This document concerns ketohydroxyglutarate aldolase from Corallococcus, of which the sequence shown may be a single domain.

Target: MSKDVTVNVLIADPFLERIDGVVSGLRAAGLRDITVLAEVGLVQGVAREDTLAGLERVPGVSAVERSREVRVPPPGSETQ

Starting nanobody, numbered straight along the chain: QVQLQESGGGLVQAGGSLRLSCAASGSSVEDYRVGWYRQAPGKQRELVAVIVLRGTDYADSVKGRFTISRDNAKNTVYLQMDSLRPEDTAVYYCNARDLYNLKNNYWGQGTQVTVSS

This is the structural model for those sequences.
């Protein structure tokens, strides 16, 4: 059974202004618990390890990296 | 906060190579999205290459010719520019945006790259 992993997804620069479409594609490919860091071109979330290749194929994705330690927190998060 | 000091620009013949350096001080460069941008006269500034966490991306016009890298021990980000063309002539700027406080966005002074035919 594949395990869930935290991932950082790097968004290609031309897609940053239309990032909602990329996020929709990532969600359809299995990304969950999504945090969008548009200012730095990252989308973070959780996915099954065996779905990472599918995430890489989503239009607008430049790279998918496993985040082994800690998620980058959203800016200005008040509730923790 | 981070201070950025760029170096490595200059005049080079077409087909030549340059390596730009963006030396950071005050903060660890790995905590930033670091990008190289360029602006030619009369043109808008454009992203050339970016490194963030372990990911990199490049403008289509430079893929296969330019390589961005980060040396955390030297707290420096590099842009290796190979197979230079006259259209690569521009002022190149280093940009660092803090991954943990997105308001913090820093620019270097720019370094001129001139590629002669």
């Amino acid at each position: 059974m594949s395990k869930d992993v935290t991932v950082n997804v790097l968004i290609a620069d031309p897609f940053l202004e239309r990032i909602d479409g990329v996020v929709s594609g990532l969600r359809a490919a299995g990304l969950r618990d999504i945090t969008v860091l548009a200012e730095v071109g990252l989308v973070q979330g959780v996915a099954r390890e065996d779905t990472l290749a599918g995430l890489e194929r989503v239009p607008g994705v430049s790279a998918v990296e496993r985040s082994r330690e800690v998620r980058v927190p959203p800016p200005g998060s008040e509730t923790q | 906060q981070v201070q950025l000091q760029e170096s490595g620009g200059g005049l080079v013949q077409a087909g030549g190579s340059l390596r730009l350096s963006c030396a950071a001080s005050g903060s660890s460069v790995e905590d930033y999205r670091v990008g190289w941008y360029r602006q030619a006269p009369g043109k808008q500034r454009e992203l050339v290459a970016v490194i963030v966490l372990r990911g990199t991306d490049y403008a289509d016009s430079v893929k296969g010719r330019f390589t961005i890298s980060r040396d955390n021990a030297k707290n420096t980000v590099y842009l290796q520019m190979d197979s230079l063309r006259p259209e690569d002539t521009a002022v190149y700027y280093c940009n660092a945006r803090d991954l943990y406080n997105l308001k913090n966005n820093y620019w270097g002074q720019g370094t001129q790259v001139t590629v002669s035919s």

The structures and binding effects described here are all computed; they are plausible, but no experiment has checked them.

The first round put threonine in place of Gly55 and glutamine in place of Thr56, both in the second binding loop (CDR2), and phenylalanine in place of Leu102 in the third (CDR3). What the old residues touched was unclear, because the model could not settle how the starting design, the first reference, sat on the target. The variant was expected to be a weaker binder, so the reference stayed. Its own placement was just as unsure, so no contact explains the drop, and the three swaps cannot be separated.

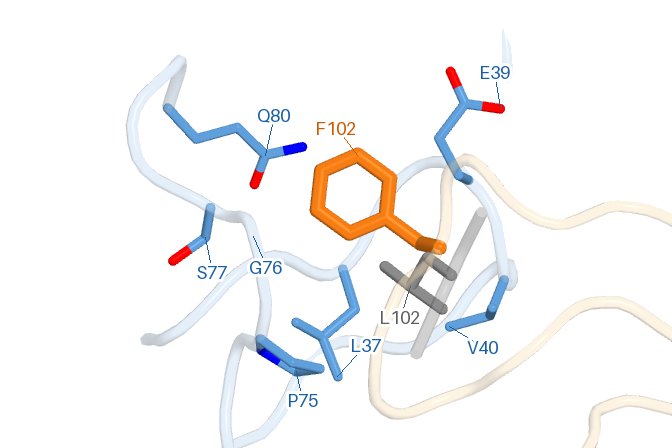
Phenylalanine (orange) is shown in place of the binder's Leu102 (gray), with Glu39, Val40 and Pro75 among the target residues in blue. The close-ups each come from a single predicted structure, whose polar contacts are dashed; the description keeps to bonds found in a majority of the models.

The next round changed CDR2 with histidine in place of Arg54 and asparagine in place of Asp57, and CDR3 with valine in place of Leu102. The old contacts were still unknown. This combination scored below the reference, which was kept. The new contacts were no clearer. Asparagine lacks aspartate's negative charge, which may have mattered, but either of the other swaps could equally be to blame.

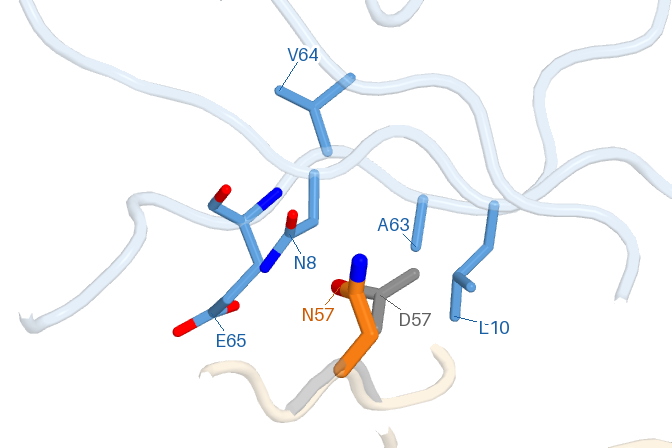
Asparagine is shown in place of the binder's Asp57, with the old binder laid onto the new pose, near the target's Asn8, Leu10 and Glu65.

Three CDR3 swaps followed: methionine in place of Leu99, asparagine in place of Tyr100 and aspartate in place of Leu102. No dependable contacts were known for the originals. Again the prediction was a weaker binder, and the reference did not change. The variant could not be placed reliably either. Two of the swaps exchanged a large, mostly greasy side chain for a polar or charged one, a plausible cause that this round could not isolate.

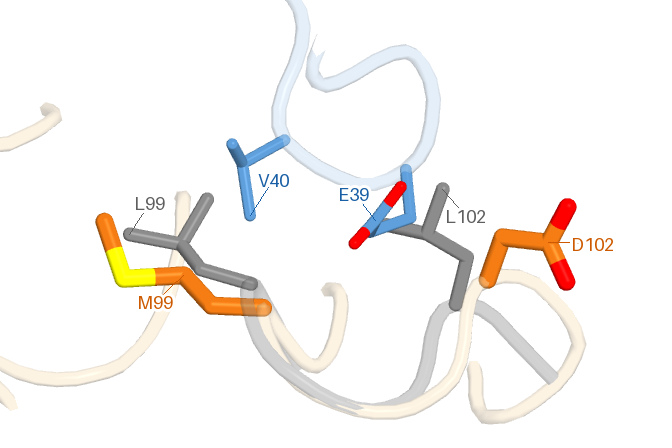
Aspartate in place of Leu102 and methionine in place of Leu99 are shown on the binder, with the old binder laid onto the new pose, beside the target's Glu39 and Val40.

Tyr100 was then changed alone, to methionine. Its role at the interface was still undefined. The variant came out about level with the reference, which was retained. No trustworthy contact appeared, but the result suggests that tyrosine's aromatic ring was not essential here.

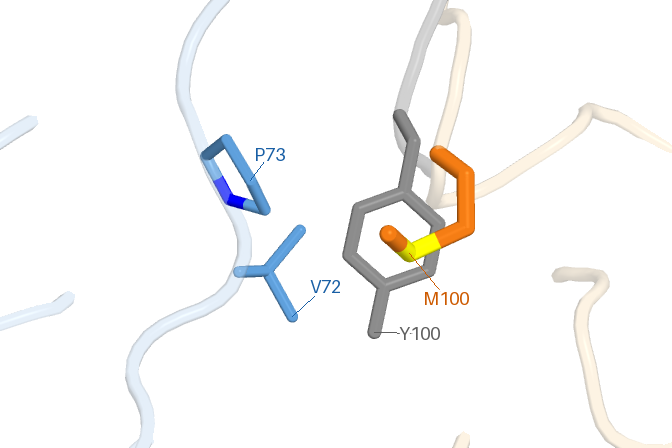
Methionine is shown in place of the binder's Tyr100, near the target's Val72 and Pro73.

Another single swap put valine in place of Thr56 in CDR2, where the old residue's contacts were likewise unresolved. The two designs were predicted to bind about equally well, and the reference carried on. Valine is close to threonine in size but lacks its hydroxyl, so that polar group probably contributed little. The contacts themselves remained uncertain.

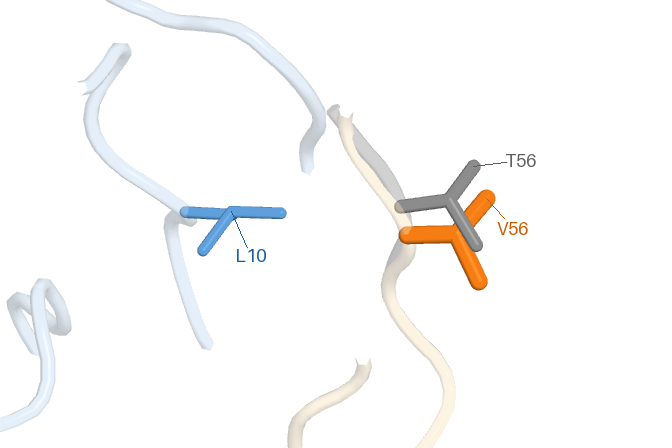
Valine is shown in place of the binder's Thr56, with the target's Leu10.

Next came phenylalanine in place of Thr56 and threonine in place of Asp57, both in CDR2, with proline in place of Leu102 in CDR3. None of the three originals had an established contact. The variant scored below the reference and was dropped. It had no reliable placement to explain why. Threonine, like asparagine earlier, removed the charge of Asp57, but both tests came with other swaps.

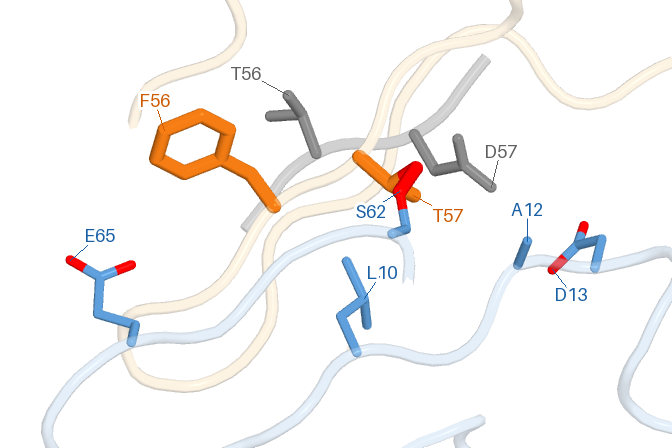
Threonine in place of Asp57 and phenylalanine in place of Thr56 are shown on the binder, around the target's Leu10, Asp13 and Ser62.

In the following round valine stood alone in place of Leu53, a CDR2 residue whose partners were not yet known. A weaker binder was expected, and the reference held. Valine is also greasy but shorter, so leucine's extra reach may have been useful, although no dependable contact confirmed it.

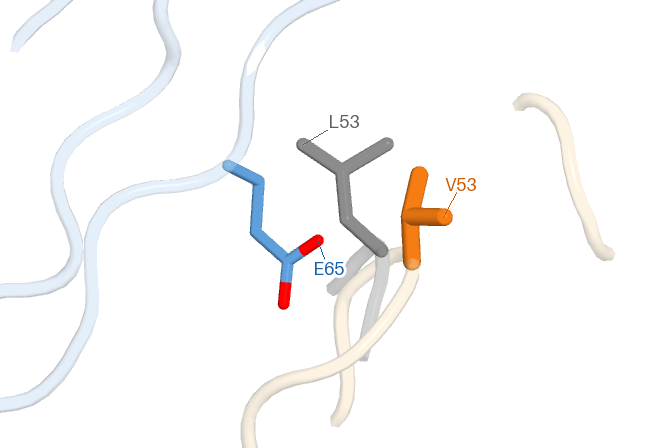
Valine is shown in place of the binder's Leu53, with the old binder laid onto the new pose, near the target's Glu65.

Phenylalanine in place of Leu99 tested a larger greasy side chain in CDR3. What Leu99 touched was still uncertain. This variant, too, scored below the reference, which remained in use. The flat aromatic ring may have been too bulky for the space leucine occupied, but the unsettled placement left that open.

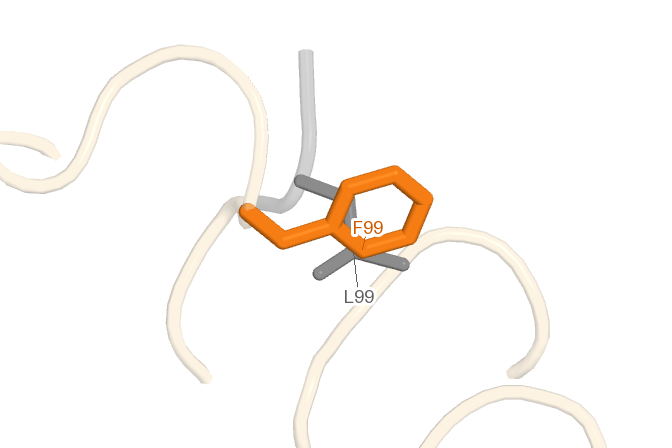
Phenylalanine is shown in place of the binder's Leu99, with the old binder laid onto the new pose and no target residue close enough to be drawn.

Attention then returned to CDR2, with proline in place of Arg54, whose contacts were unknown. The variant was predicted to bind less well, leaving the reference as it was. Proline removes arginine's charge and also stiffens the backbone. Without a firm pose, the contacts could not say which mattered.

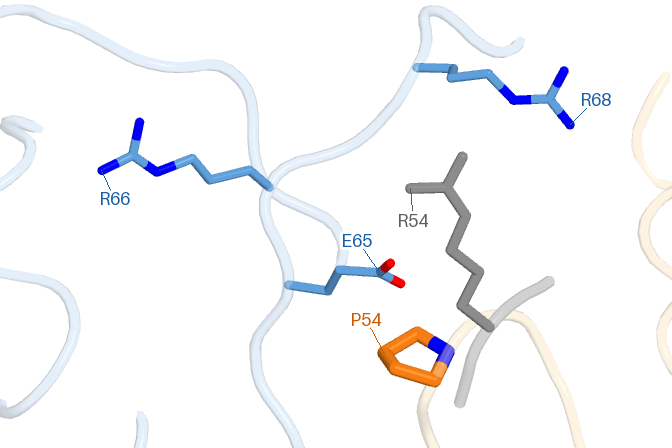
Proline is shown in place of the binder's Arg54, with the target's Glu65, Arg66 and Arg68.

The same position was tried again, this time with glycine in place of Arg54, still without a known contact for the arginine. This design scored above the reference and became the new one. The model now placed it with confidence, and the backbone of Gly54 formed a hydrogen bond to the target's Glu65. Glycine also lacks arginine's charge, so losing that charge is unlikely to be what hurt the proline variant. A small, flexible residue probably lets the loop come close.

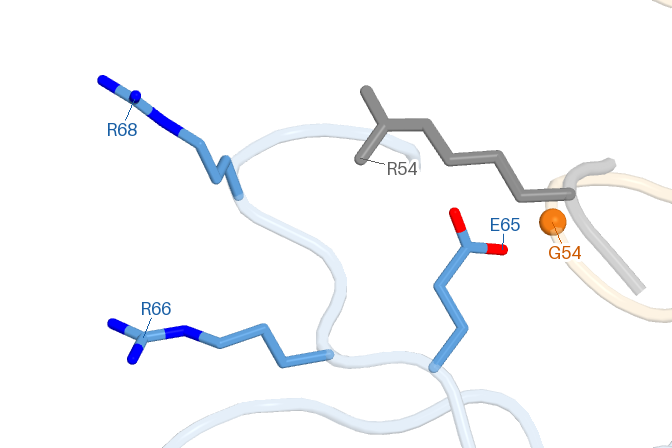
Glycine is shown in place of the binder's Arg54, with the target's Glu65, Arg66 and Arg68.

From the new reference, leucine was put in place of Gly54, histidine in place of Arg97 and aspartate in place of Leu99. Gly54 held its backbone bond to Glu65, Arg97 in CDR3 lay against the target's Glu39 and Val40, and Leu99 rested on Val40 and Val72. The variant was expected to be a far weaker binder, so the reference survived. The confident placement was lost. A charged aspartate suits two greasy valines poorly, which may be part of the reason, but the swaps came together.

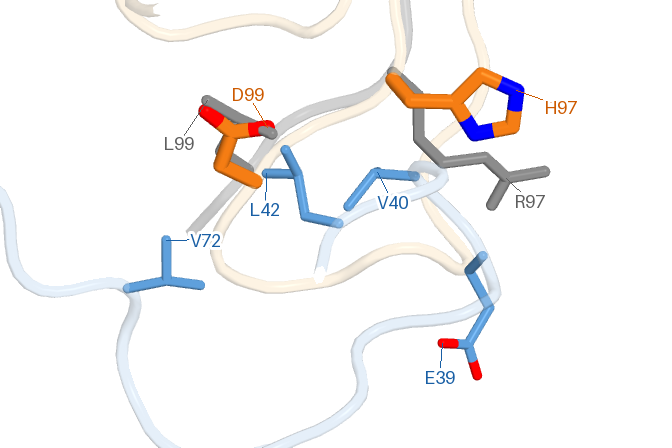
Aspartate in place of Leu99 and histidine in place of Arg97 are shown on the binder, laid onto the earlier design's pose, near the target's Glu39, Val40 and Val72.

Arginine in place of Asn101 was a single CDR3 swap at a residue with no lasting contact to the target. It scored below the reference, which was kept. The placement became uncertain again, and nothing in the old contacts explains the loss.

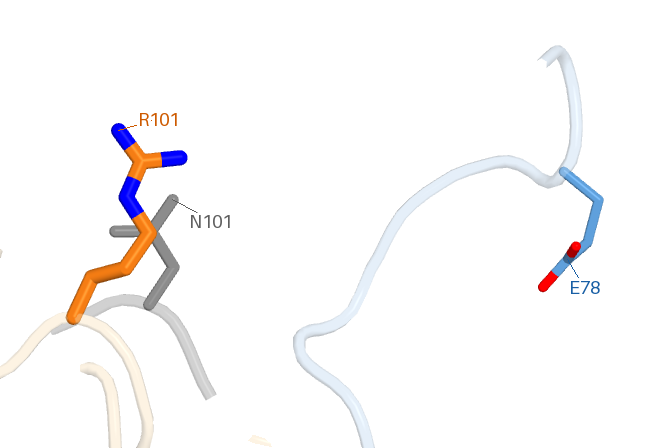
Arginine is shown in place of the binder's Asn101, near the target's Glu78.

Glutamine in place of Arg33 altered the first binding loop (CDR1), where the arginine lay against the target's Val40. The prediction was a much weaker binder, and the reference was unchanged. No reliable contact remained. Glutamine is shorter and uncharged, so it probably could not replace the long arginine there.

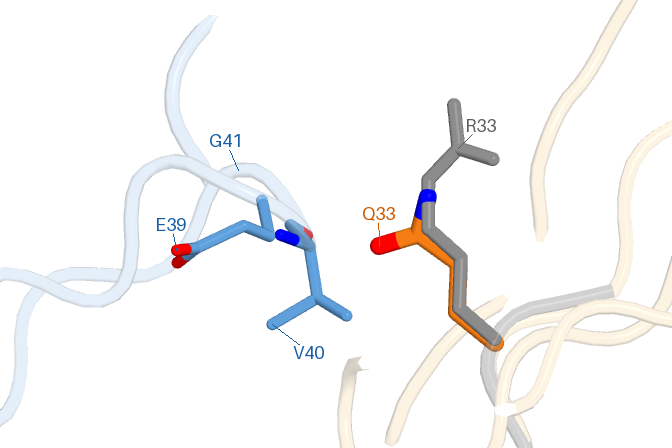
Glutamine is shown in place of the binder's Arg33, laid onto the earlier design's pose, beside the target's Glu39, Val40 and Gly41.

A further round combined methionine in place of Gly55 in CDR2 with arginine in place of Lys103 and aspartate in place of Asn104 in CDR3. Gly55 made only slight contact with the target's Leu10, Ala63 and Glu65, while Lys103 and Asn104 had no steady contact. The trio scored far above the reference and replaced it. Met55 now lay against Asn8, Val9, Leu10, Ala63, Val64 and Glu65, and the side chain of the unchanged Arg97 gained a hydrogen bond to the backbone of Glu39. The two CDR3 swaps still touched nothing steadily. Methionine's long, greasy side chain is therefore the likeliest source of the gain, though it was not tested alone.

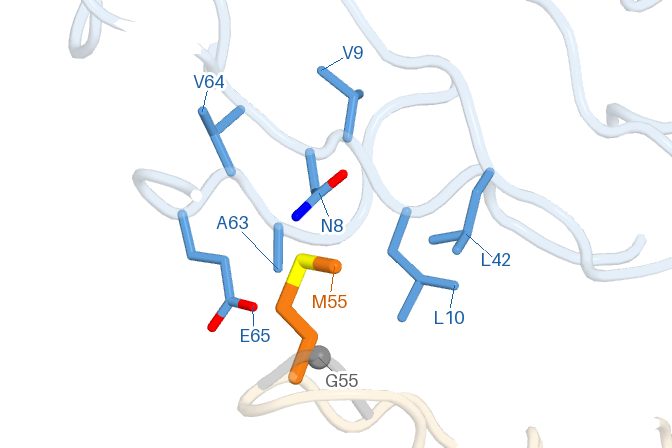
Methionine is shown in place of the binder's Gly55, among the target's Asn8, Val9, Leu10, Ala63, Val64 and Glu65.

The next variant carried arginine in place of Val52, asparagine in place of Arg97 and isoleucine in place of Leu102. Val52, in CDR2, lay against the target's Leu10 and Leu42. Arg97 held its side-chain bond to the backbone of Glu39 and covered Glu39 and Val40, which Leu102 also touched. The variant was expected to bind far more weakly, and the reference stood. Its placement was no longer dependable. Putting a charge against two leucines probably hurt, but the loss cannot be assigned to one swap.

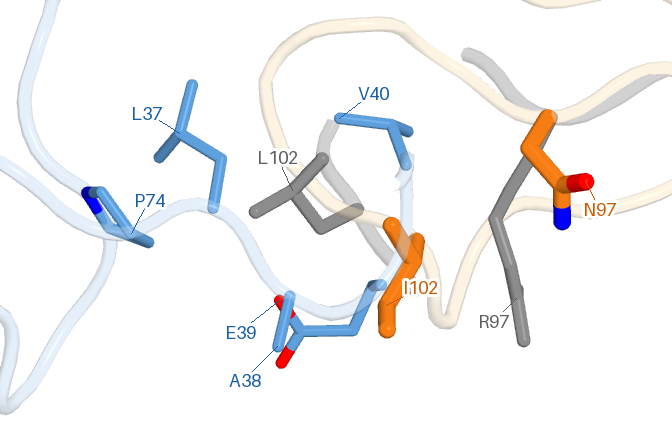
Isoleucine in place of Leu102 and asparagine in place of Arg97 are shown on the binder, laid onto the earlier design's pose, with the target's Leu37, Glu39 and Val40.

Three CDR2 swaps came next: methionine in place of Leu53, glutamine in place of Met55 and glutamate in place of Asp57. Leu53 touched the target's Asn8, Met55 covered the patch from Asn8 to Leu10 and from Ala63 to Glu65, and Asp57 was hydrogen-bonded to Ser62. The result scored far below the reference, which again stayed. The model lost its firm placement. Polar glutamine is a poorer match than methionine for that largely greasy patch, a likely but unproven contributor.

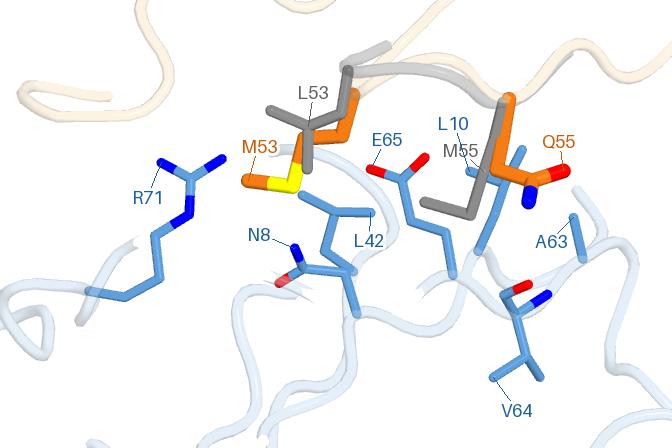
Glutamine in place of Met55 and methionine in place of Leu53 are shown on the binder, laid onto the earlier design's pose, near the target's Asn8, Leu10, Ala63 and Val64.

That was the last round. The best design overall was the one carrying Gly54, Met55, Arg103 and Asp104, and it was predicted to bind far better than the starting nanobody.

Final design: QVQLQESGGGLVQAGGSLRLSCAASGSSVEDYRVGWYRQAPGKQRELVAVIVLGMTDYADSVKGRFTISRDNAKNTVYLQMDSLRPEDTAVYYCNARDLYNLRDNYWGQGTQVTVSS

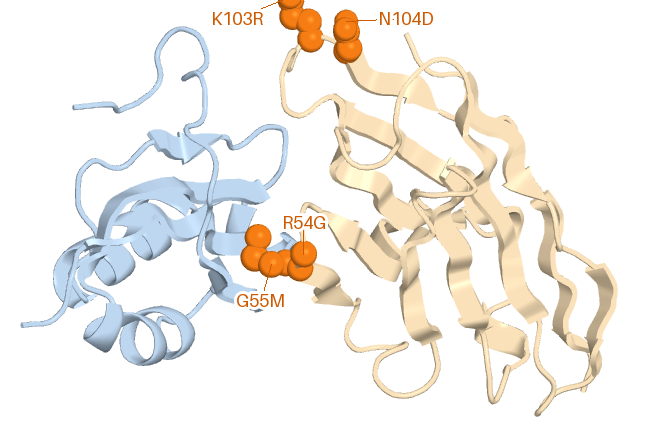
The whole final complex is shown with the target in pale blue, the binder in pale orange and the side chains that differ from the start as orange spheres.

The predictions favor a greasy CDR2 surface against the target's strands. Position 55 appears to want a long, flexible, nonpolar side chain, and position 52 a compact greasy one facing Leu10 and Leu42. At 53, leucine was favored over the shorter valine. Position 54 favored glycine, whose backbone reaches Glu65; proline did worse there on its own, and histidine and leucine failed only alongside other swaps. Asp57, bonded to Ser62, is best kept, since asparagine, threonine and glutamate all appeared in weaker variants, though never alone.

Around the target's Glu39 and Val40, the model favors arginine at 33 and 97 and leucine at 99 and 102. The case is clearest for Arg33, and for Leu99 over phenylalanine, because those swaps were made singly. Every replacement of Arg97 or Leu102 came in a group. In the framework, Leu47 lay against Asp13 but was never varied.

Thr56 and Tyr100 looked more tolerant, each accepting one greasy replacement without a clear change. What to avoid, on these predictions, is stiffness at 54, arginine at 101 and, more tentatively, charged or polar side chains where the binder meets the target's valines and leucines.